Notebook: Changes to a Minibinder Against a Bacterial Four Helix Bundle Protein

The target is a four helix bundle protein from a candidate phylum of bacteria; the stretch used may be one domain of it. The binder is a minibinder of 93 residues. Every structure and every binding outcome below comes from computation, not from measurement.

Target sequence: MFVFEKFPVYQLAEKLSRQIEDCVFNNPDIDFNIKNQLSRALTSITSNIAEGSGKFTGKDKKNFYIIARGSTHECVSLVKTLYNQKFINKEIYTSIYIDFETISKMLTGLIGAMMSR
Starting binder sequence: DNEEIKDMSIDDLEDIVINIKASVPFPEAYKANAELAKSVIKKVSDKEIRKLIEEIVKILEELIEADGSEIEKLIKKLDKKLDKLMKVLEKKQ

Co-folded model of the target and the binder:
Amino acid sequence: MFVFEKFPVYQLAEKLSRQIEDCVFNNPDIDFNIKNQLSRALTSITSNIAEGSGKFTGKDKKNFYIIARGSTHECVSLVKTLYNQKFINKEIYTSIYIDFETISKMLTGLIGAMMSR
Amino acid sequence: DNEEIKDMSIDDLEDIVINIKASVPFPEAYKANAELAKSVIKKVSDKEIRKLIEEIVKILEELIEADGSEIEKLIKKLDKKLDKLMKVLEKKQ
């Protein structure tokens, strides 16, 4: 088992991916272009955390964590679009929004820590 | 059948400390932080490092069950231990 698999930020991103599979990807009424964009952005979060974990320098790690944070923000924008279109209810949207916000804050902390390395 | 227990690198231990620190403000991460810290105890043969990790695990487990007024005290205690561990890791690198 790789250490990054146990990082709280990675585990929260995996939890969100499962929630979004349930409420978005499994809904046939949702536009496939939005599903595709959201799928790529979600994969980008976990892939960039994993890749950053594998780098030796803080500068290289930081670059990957910045990309992961940007992809997190992209996910928020896409999920907000689905909420405004009434495809997800307020309770589900609020839960997902809070969890993405937590991921973004964790990544900001990681980025800050890498700047002093 | 043949599991070689290799010591975790100092770089990986530093990454673990940084990830725990980034997650400390969020109660939803208390269990994940405790599990992360516990997962490395067997992979550390250095007694000073292992003792610090064991102390950090104890604090993280206390945070899971803590009531509101105790949380701030435990987070301060945790932050001090994480900073001490980071300094020890930097010296042994």
């Amino acid at each position: 088992m790789f250490v990054f698999e146990k990082f709280p930020v990675y585990q929260l991103a995996e939890k969100l991916s499962r929630q979004i599979e349930d409420c978005v990807f499994n809904n046939p009424d949702i536009d496939f272009n939005i599903k595709n964009q959201l799928s790529r952005a979600l994969t980008s979060i976990t892939s960039n955390i994993a890749e950053g974990s594998g780098k030796f320098t803080g500068k290289d790690k930081k670059n990957f964590y910045i990309i992961a944070r940007g992809s997190t923000h992209e996910c928020v924008s896409l999920v907000k679009t689905l909420y405004n279109q009434k495809f997800i209810n307020k309770e589900i949207y609020t839960s997902i929004y809070i969890d993405f916000e937590t991921i973004s804050k964790m990544l900001t902390g990681l980025i800050g820590a890498m700047m002093s390395r | 059948d043949n599991e070689e227990i290799k010591d975790m690198s100092i770089d990986d231990l530093e990454d673990i400390v940084i990830n725990i620190k980034a997650s400390v403000p969020f109660p939803e991460a208390y269990k994940a932080n405790a599990e992360l810290a516990k997962s490395v105890i067997k992979k550390v043969s250095d007694k000073e490092i292992r003792k610090l990790i064991e102390e950090i695990v104890k604090i993280l487990e206390e945070l899971i069950e803590a009531d509101g007024s105790e949380i701030e005290k435990l987070i301060k205690k945790l932050d001090k231990k994480l900073d001490k561990l980071m300094k020890v890791l930097e010296k042994k690198q």

In the modelled complex, the binder lays its first two helices and the loop between them on the target. On helix 1, Asp15 forms a salt bridge with the target's Lys61, Ile16 rests on Val3, Ile18 on Ala113 and Met114, Asn19 on Phe7 and Leu110, Ala22 on Gly109 and Leu110, and Ser23 on Pro8. In the loop, Phe26 lies against Thr102, Lys105 and Met106. On helix 2, Glu28 hydrogen-bonds to Thr102 but sits near Asp99, which carries the same charge; Ala32 meets Pro8, Leu36 meets Lys6 and Phe7, and Ser39 meets Lys6. This design is the first parent.

1. The variant carries Asp15Gly, Ile18Gln, Asn19Met and Ser39Lys. In the parent, Asp15 pairs with the target's Lys61, Ile18 covers Ala113 and Met114, Asn19 touches Phe7 and Leu110, and Ser39 touches Lys6. Basically, the four changes together push predicted binding sharply downward. The model finds no placement it can trust, so there are no new contacts to read. A likely contributor is charge: the partner of Lys61 is gone, and a lysine now faces Lys6. The parent stays.

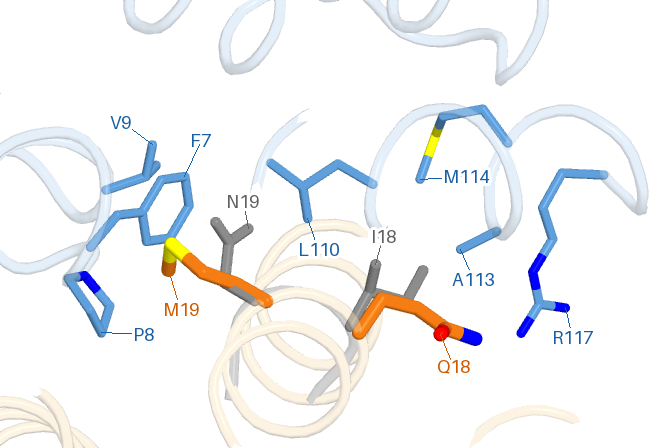
The variant laid onto the parent's pose, showing Asn19Met and Ile18Gln near the target's Phe7, Leu110, Ala113 and Met114, with the old side chains gray, the new ones orange and the target's residues blue. In every panel, a dashed line is a polar contact in that particular model; some don't hold up in repeat predictions, and the text doesn't count them.

2. The changes are Met8Pro, Glu28Phe, Ala32Ile and Asn33Gln. Met8, in the loop before helix 1, grazes the target's Val3; Glu28 bonds to Thr102 near Asp99; Ala32 and, more lightly, Asn33 meet Pro8. Summary line: Met8Pro, Glu28Phe, Ala32Ile and Asn33Gln, and predicted binding to the target. Direction: downward, by a large margin. Phe28 reaches Thr102 and Met106, and Ile32 and Gln33 both touch Pro8, yet helix 1 loses contacts at Ile18, Asn19 and Ser23. Perhaps the added bulk on helix 2 shifts helix 1. The parent stays.

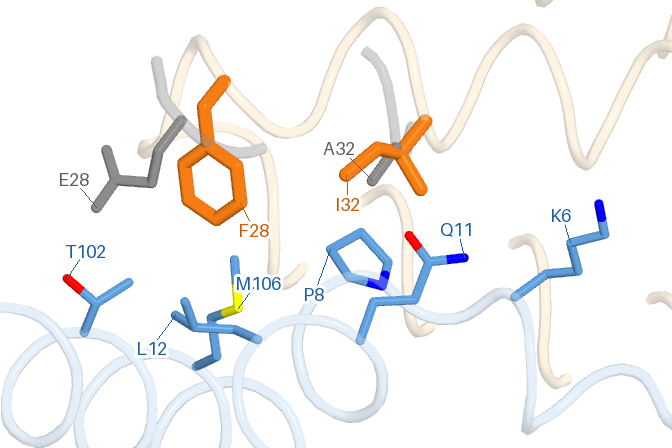
Glu28Phe and Ala32Ile beside the target's Pro8, Thr102 and Met106.

3. This variant has Phe26Tyr, Glu28Asp, Ala32Asn and Glu90Asn. Phe26 lies on the target's Thr102, Lys105 and Met106, Glu28 bonds to Thr102, Ala32 meets Pro8, and Glu90, on helix 4, is away from the interface. Entry for this set: relative to the parent, predicted binding deteriorates badly. Tyr26 and Asn32 keep the old contacts, while Asp28 loses Thr102 and remains near Asp99. The shorter acid probably keeps the unfavorable charge without the compensating bond. The parent stays.

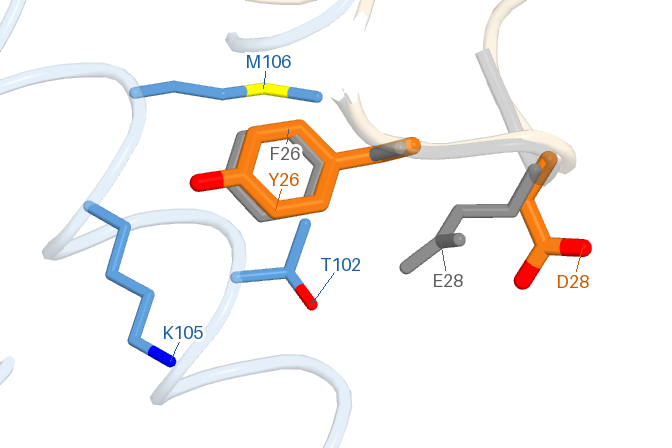
Phe26Tyr and Glu28Asp beside the target's Thr102, Lys105 and Met106.

4. Three helix 1 residues change: Asp11Gln, Asp12Glu and Asn19His. Asp11 and Asp12 have no steady contact with the target, and Asn19 rests on Phe7 and Leu110. I'd call the set a predicted winner for binding the target, by a plain margin. Gln11 now hydrogen-bonds to the backbone of the target's Phe56 and lies against that residue. His19 keeps its two neighbors and adds a hydrogen bond to Tyr65. Glu12 still touches nothing. The new polar contacts plausibly help, though the three changes are not separated. Gln11, Glu12 and His19 carry forward in the new parent.

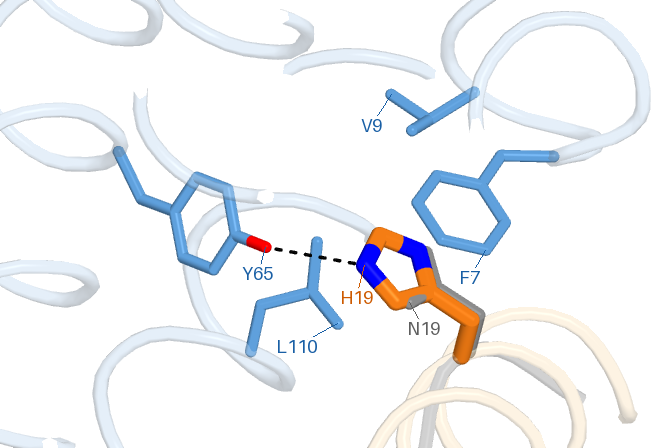
Asn19His beside the target's Phe7, Tyr65 and Leu110.

5. On the new parent come Phe26Leu, Glu28Arg, Leu36Met and Ser39Arg. The residues replaced touch the Thr102, Lys105 and Met106 patch (Phe26), Thr102 (Glu28), Lys6 and Phe7 (Leu36), and Lys6 (Ser39). Of the two, the parent is predicted to be much the better binder. The variant has no reliably modelled pose. One probable problem is Arg39, which would bring positive charge toward the target's Lys6. The parent stays.

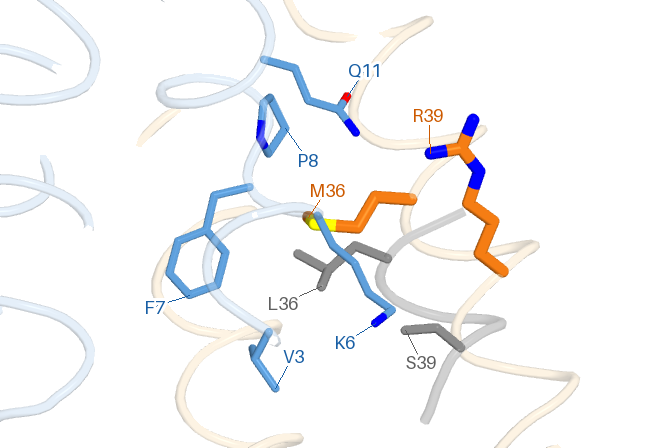
Leu36Met and Ser39Arg beside the target's Lys6, Phe7 and Pro8.

6. The changes are Gln11Asn, Ile16Ala and Phe26Tyr. Gln11 bonds to the backbone of the target's Phe56 and lies on it, Ile16 rests on Val3, and Phe26 covers Thr102, Lys105 and Met106. If this variant is tested, the prediction is that it comes out level with the parent. Asn11 keeps the hydrogen bond but not the packing, Ala16 only skims Val3 and Phe7, and Tyr26 keeps all its contacts. Tyrosine is still a large aromatic, which may be why it fits here. The parent stays.

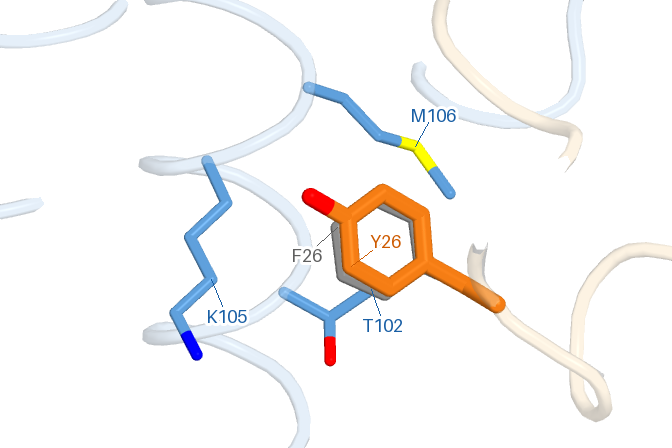
Phe26Tyr beside the target's Thr102, Lys105 and Met106.

7. Here Asp15Ala, Phe26Tyr, Glu28Ala and Ser39Gly go in together. Asp15 now forms salt bridges with both Lys61 and Arg117 of the target; Phe26 and Glu28 share Thr102, and Ser39 touches Lys6. Basically, this set pushes predicted binding downward, plainly but not drastically. Tyr26 holds its place, but Ala15 merely grazes Lys61, and Ala28 and Gly39 touch nothing steadily. Glu14 also loses its salt bridge with Arg117. Lost charge pairing is a reasonable suspect. The parent stays.

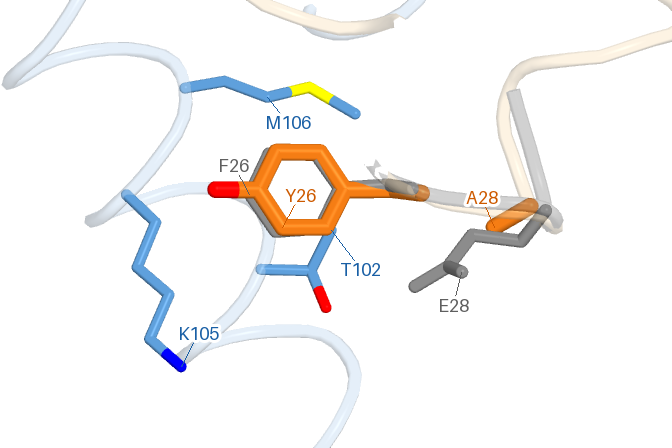
Phe26Tyr and Glu28Ala beside the target's Thr102, Lys105 and Met106.

8. The changes are Gln11Asp, Glu28Gln, Ala32Leu and Ile75Val. Gln11 holds the target's Phe56, Glu28 bonds to Thr102 near Asp99, Ala32 meets Pro8, and Ile75, on helix 4, lies off the interface. Summary line: this set and predicted binding to the target. Direction: none. Asp11 lets go of Phe56. Gln28 keeps the bond to Thr102 and adds Leu12, while Leu32 spreads over Pro8, Gln11 and Leu12. Gains on helix 2 may offset losses on helix 1. The parent stays.

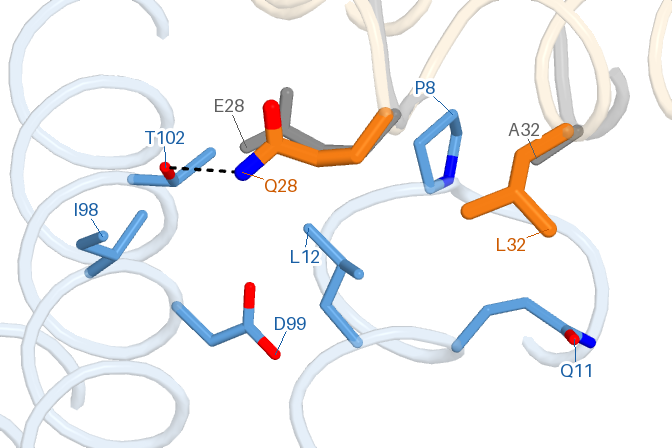
Ala32Leu and Glu28Gln beside the target's Pro8, Gln11, Leu12, Asp99 and Thr102.

9. Helix 1 takes His19Tyr, Ala22Ile and Ser23Ile. His19 touches the target's Phe7 and Leu110 and bonds to Tyr65, Ala22 rests on Leu110, and Ser23 on Pro8. Entry for this set: relative to the parent, predicted binding deteriorates by a large margin. Tyr19 loses the bond to Tyr65. Ile22 gains Gly109 and Ile23 gains Met106, but Ile18 loses Ala113 and Glu28 loses Thr102. The larger side chains may crowd a close-fitting stretch. The parent stays.

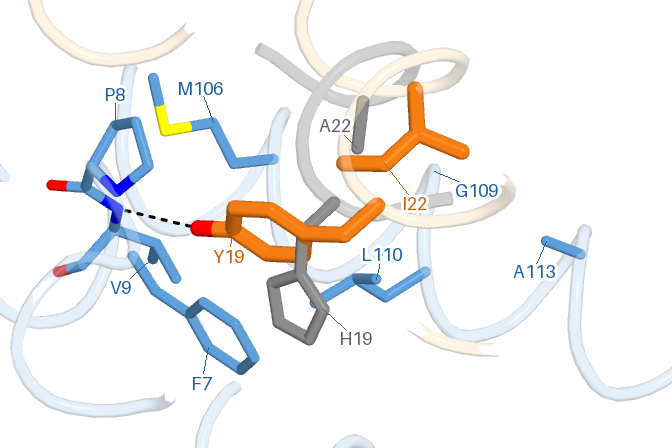
His19Tyr and Ala22Ile beside the target's Phe7, Gly109 and Leu110.

10. The changes are Ile18Met, His19Gln, Phe26Val and Asn33Asp. Ile18 lies on the target's Ala113, Met114 and Arg117, His19 on Phe7 and Leu110 with its bond to Tyr65, Phe26 on the Thr102 patch, and Asn33 brushes Pro8. I'd call the set a clear predicted loser for binding the target. Met18 keeps its contacts. Gln19 loses Leu110 and Tyr65, and Val26 loses Thr102, probably because it is smaller than phenylalanine. The parent stays.

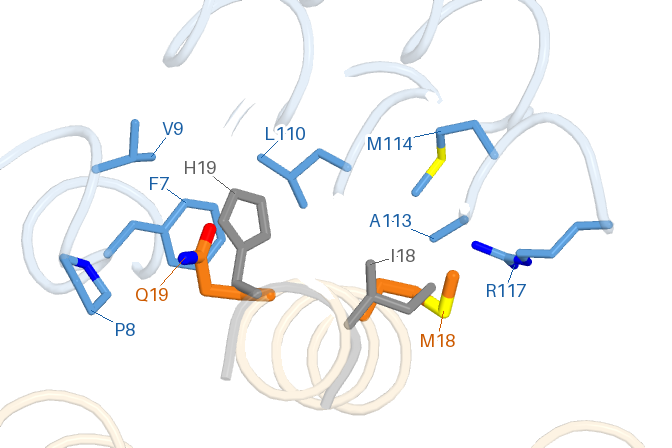
Ile18Met and His19Gln beside the target's Phe7, Leu110, Ala113, Met114 and Arg117.

11. This variant has Glu14Asp, Ile18Lys, Ala22Lys and Phe26Gln. Glu14 pairs with the target's Arg117, Ile18 covers Ala113, Met114 and Arg117, Ala22 rests on Leu110, and Phe26 fills the patch at Thr102, Lys105 and Met106. Of the two, the parent is again the better binder by prediction, and by a wide margin. No dependable pose emerges. Two lysines and a glutamine replacing nonpolar side chains likely suit this greasy surface poorly. The parent stays.

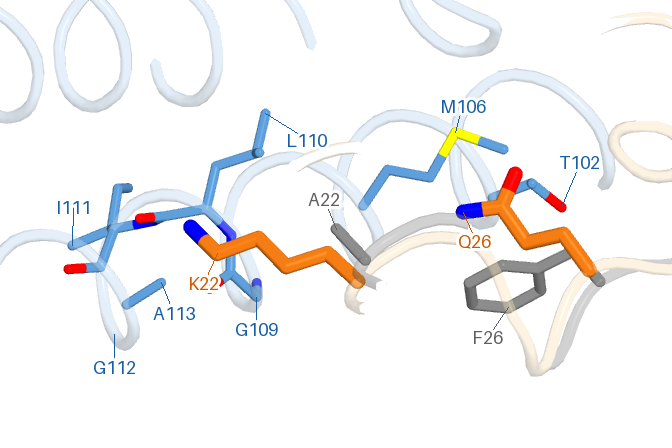
The variant laid onto the parent's pose, showing Phe26Gln and Ala22Lys near the target's Thr102, Met106, Gly109 and Leu110.

12. The changes are Asp15Asn, Phe26Arg and Ala32Pro. Asp15 bridges to the target's Lys61 and Arg117, Phe26 lies on Thr102, Lys105 and Met106, and Ala32 meets Pro8. If this variant is tested, it is expected to come out far behind the parent. Asn15 only skims Lys61 and its surroundings, Arg26 keeps Lys105 and Met106 but not Thr102, and Pro32 still touches Pro8. Arginine beside Lys105 sets like charges together, a probable cost. The parent stays.

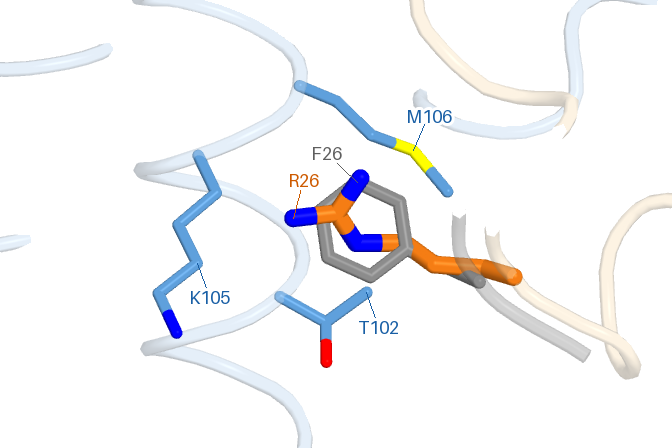
Phe26Arg beside the target's Thr102, Lys105 and Met106.

13. Asp15Gln, Ala22Asn and Leu36Trp are combined. Asp15 holds the target's Lys61 and Arg117, Ala22 rests on Leu110, and Leu36 on Lys6 and Phe7. Basically, the set pushes predicted binding steeply downward. The model gives no pose worth trusting, so contacts cannot assign the loss. Glutamine is uncharged and cannot replace aspartate's salt bridges, which may be part of it. The parent stays.

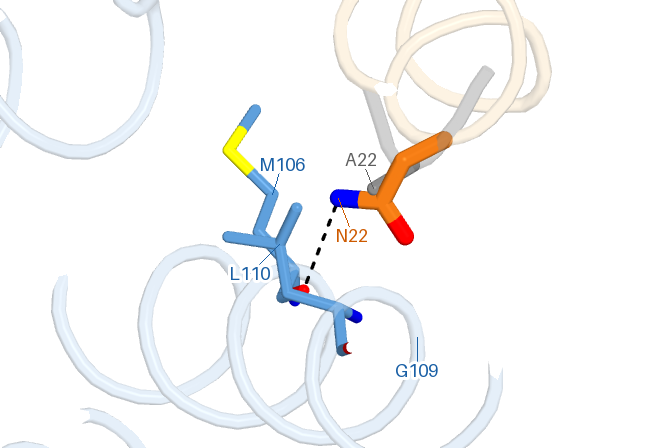
Ala22Asn beside the target's Met106, Gly109 and Leu110.

14. The changes are Ile16Val, Glu28Gln, Ala32Leu and Ser39Phe. Ile16 rests on the target's Val3, Glu28 bonds to Thr102 near Asp99, Ala32 meets Pro8, and Ser39 meets Lys6. Summary line: this set and predicted binding to the target. Direction: upward, by a plain margin. Val16 only brushes Val3 and Phe7. Gln28 keeps its bond and reaches Leu12, Leu32 covers Pro8, Gln11 and Leu12, and Phe39 covers Met1, Val3 and Lys6. More nonpolar surface on helix 2 is the likely gain, though no single change can claim it. All four carry forward in the new parent.

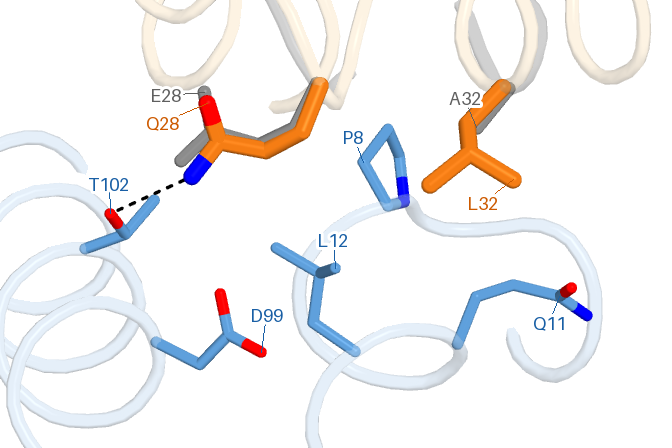
Glu28Gln and Ala32Leu beside the target's Pro8, Gln11, Leu12, Asp99 and Thr102.

15. On this parent come Ser23Tyr, Phe26Met, Gln28Asn and Ala29Tyr. Ser23 touches the target's Pro8 and Met106, Phe26 the Thr102 patch, Gln28 Leu12 and Thr102, and Ala29 barely meets Pro8 and Met106. Entry for this set: relative to the parent, predicted binding deteriorates plainly. Tyr23 adds Val9, and Tyr29 gains Leu12 and Thr102, but Met26 loses Thr102 and Asn28 loses all steady contact. Asparagine, being shorter than glutamine, may not reach. The parent stays.

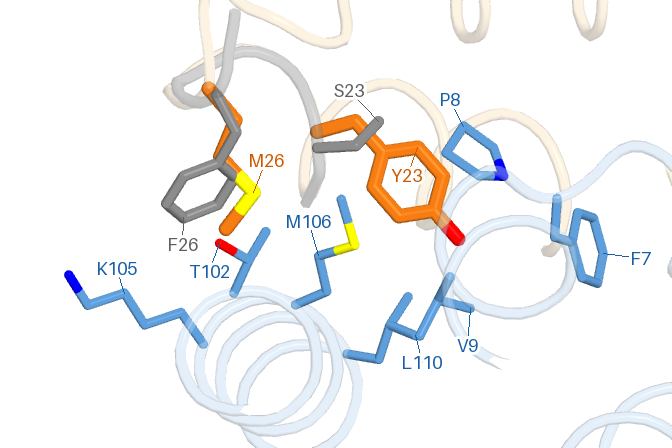
Ser23Tyr and Phe26Met beside the target's Pro8, Val9, Thr102, Lys105 and Met106.

16. The changes are His19Phe, Ser23Pro, Gln28Glu and Leu36Arg. His19 bonds to the target's Tyr65 and lies on Phe7 and Leu110, Ser23 touches Pro8 and Met106, Gln28 holds Leu12 and Thr102, and Leu36 rests on Lys6 and Phe7. I'd call the set a heavy predicted loser for binding the target. No convincing pose is found. Arg36 would put positive charge near Lys6, a plausible contributor. The parent stays.

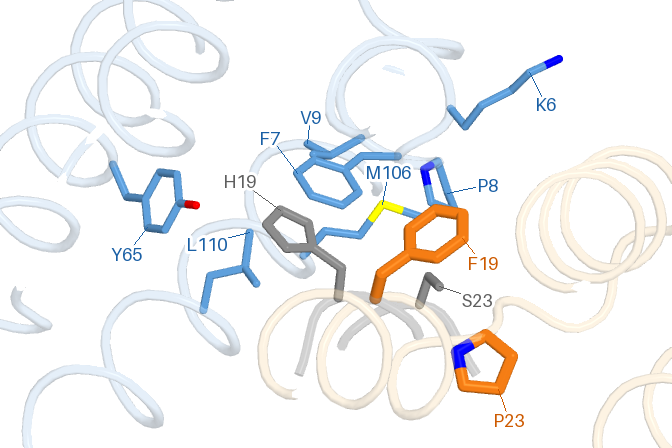
The variant laid onto the parent's pose, showing His19Phe and Ser23Pro near the target's Phe7, Pro8, Tyr65, Met106 and Leu110.

17. The changes are Pro25Gly, Ala29Gly and Asp67Lys. Pro25 and Asp67 lie in loops without steady target contact, and Ala29 only brushes Pro8 and Met106. Of the two, neither is predicted to be the better binder. Gly29 still skims Met106, and Gln28 picks up a hydrogen bond to Asp99. These positions contribute little contact, which fits the level result. The parent stays.

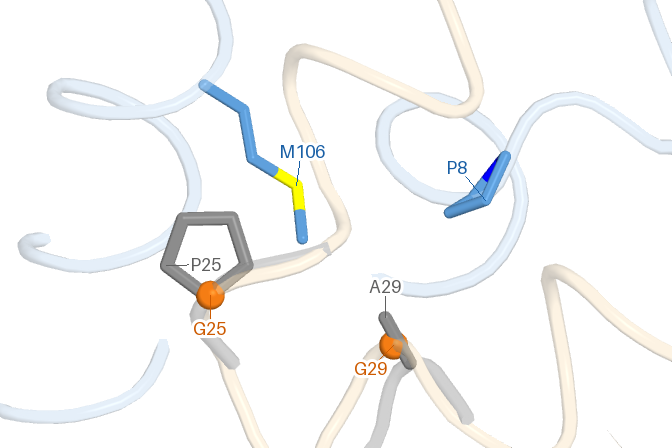
Ala29Gly and Pro25Gly beside the target's Pro8 and Met106.

The overall best is the variant from entry 14, predicted to bind better than the starting design. It differs from the start by Asp11Gln, Asp12Glu, Ile16Val, Asn19His, Glu28Gln, Ala32Leu and Ser39Phe.

Final binder sequence: DNEEIKDMSIQELEDVVIHIKASVPFPQAYKLNAELAKFVIKKVSDKEIRKLIEEIVKILEELIEADGSEIEKLIKKLDKKLDKLMKVLEKKQ

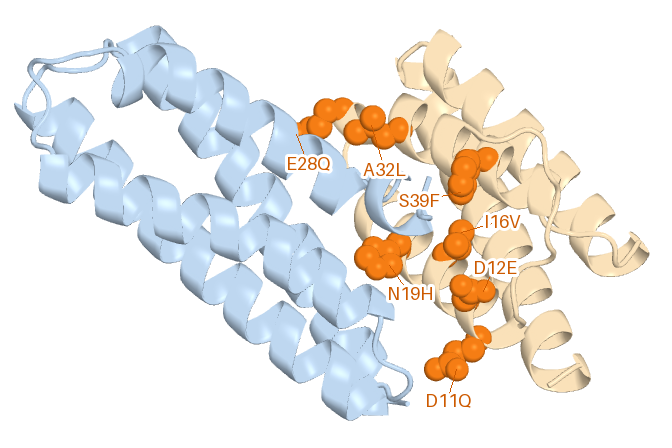
The whole final complex, with the target pale blue, the binder pale orange and the side chains that differ from the start shown as orange spheres.

What this target wants from a binder, as far as the predictions go, is a nonpolar face edged with well-placed polar and acidic groups. Position 26 favors a large aromatic: Phe is kept, Tyr holds the same contacts and appears in a level variant, and every other residue tried there sits in a losing set. Leu36 and Ile18 favor staying nonpolar, although Met at either and Trp at 36 also fall in losing sets. Position 32 favors Leu, and 39 favors Phe over Lys, Arg or Gly, with the caution that these gains arrive together.

At the edge, Asp15 favors keeping its negative charge toward Lys61 and Arg117. Position 19 favors His, which reaches Tyr65, and position 28 favors Gln, which keeps Thr102 without placing an acid near Asp99. Ala22 and Ser23 favor staying small. Position 11 is more forgiving, as Asn and Asp both occur in level variants, and position 16 tolerates Ala or Val. The predictions advise against added positive charge near Lys6 or Lys105, and against polar replacements in the nonpolar face. Because nearly every lesson comes from grouped changes, each is best retested alone.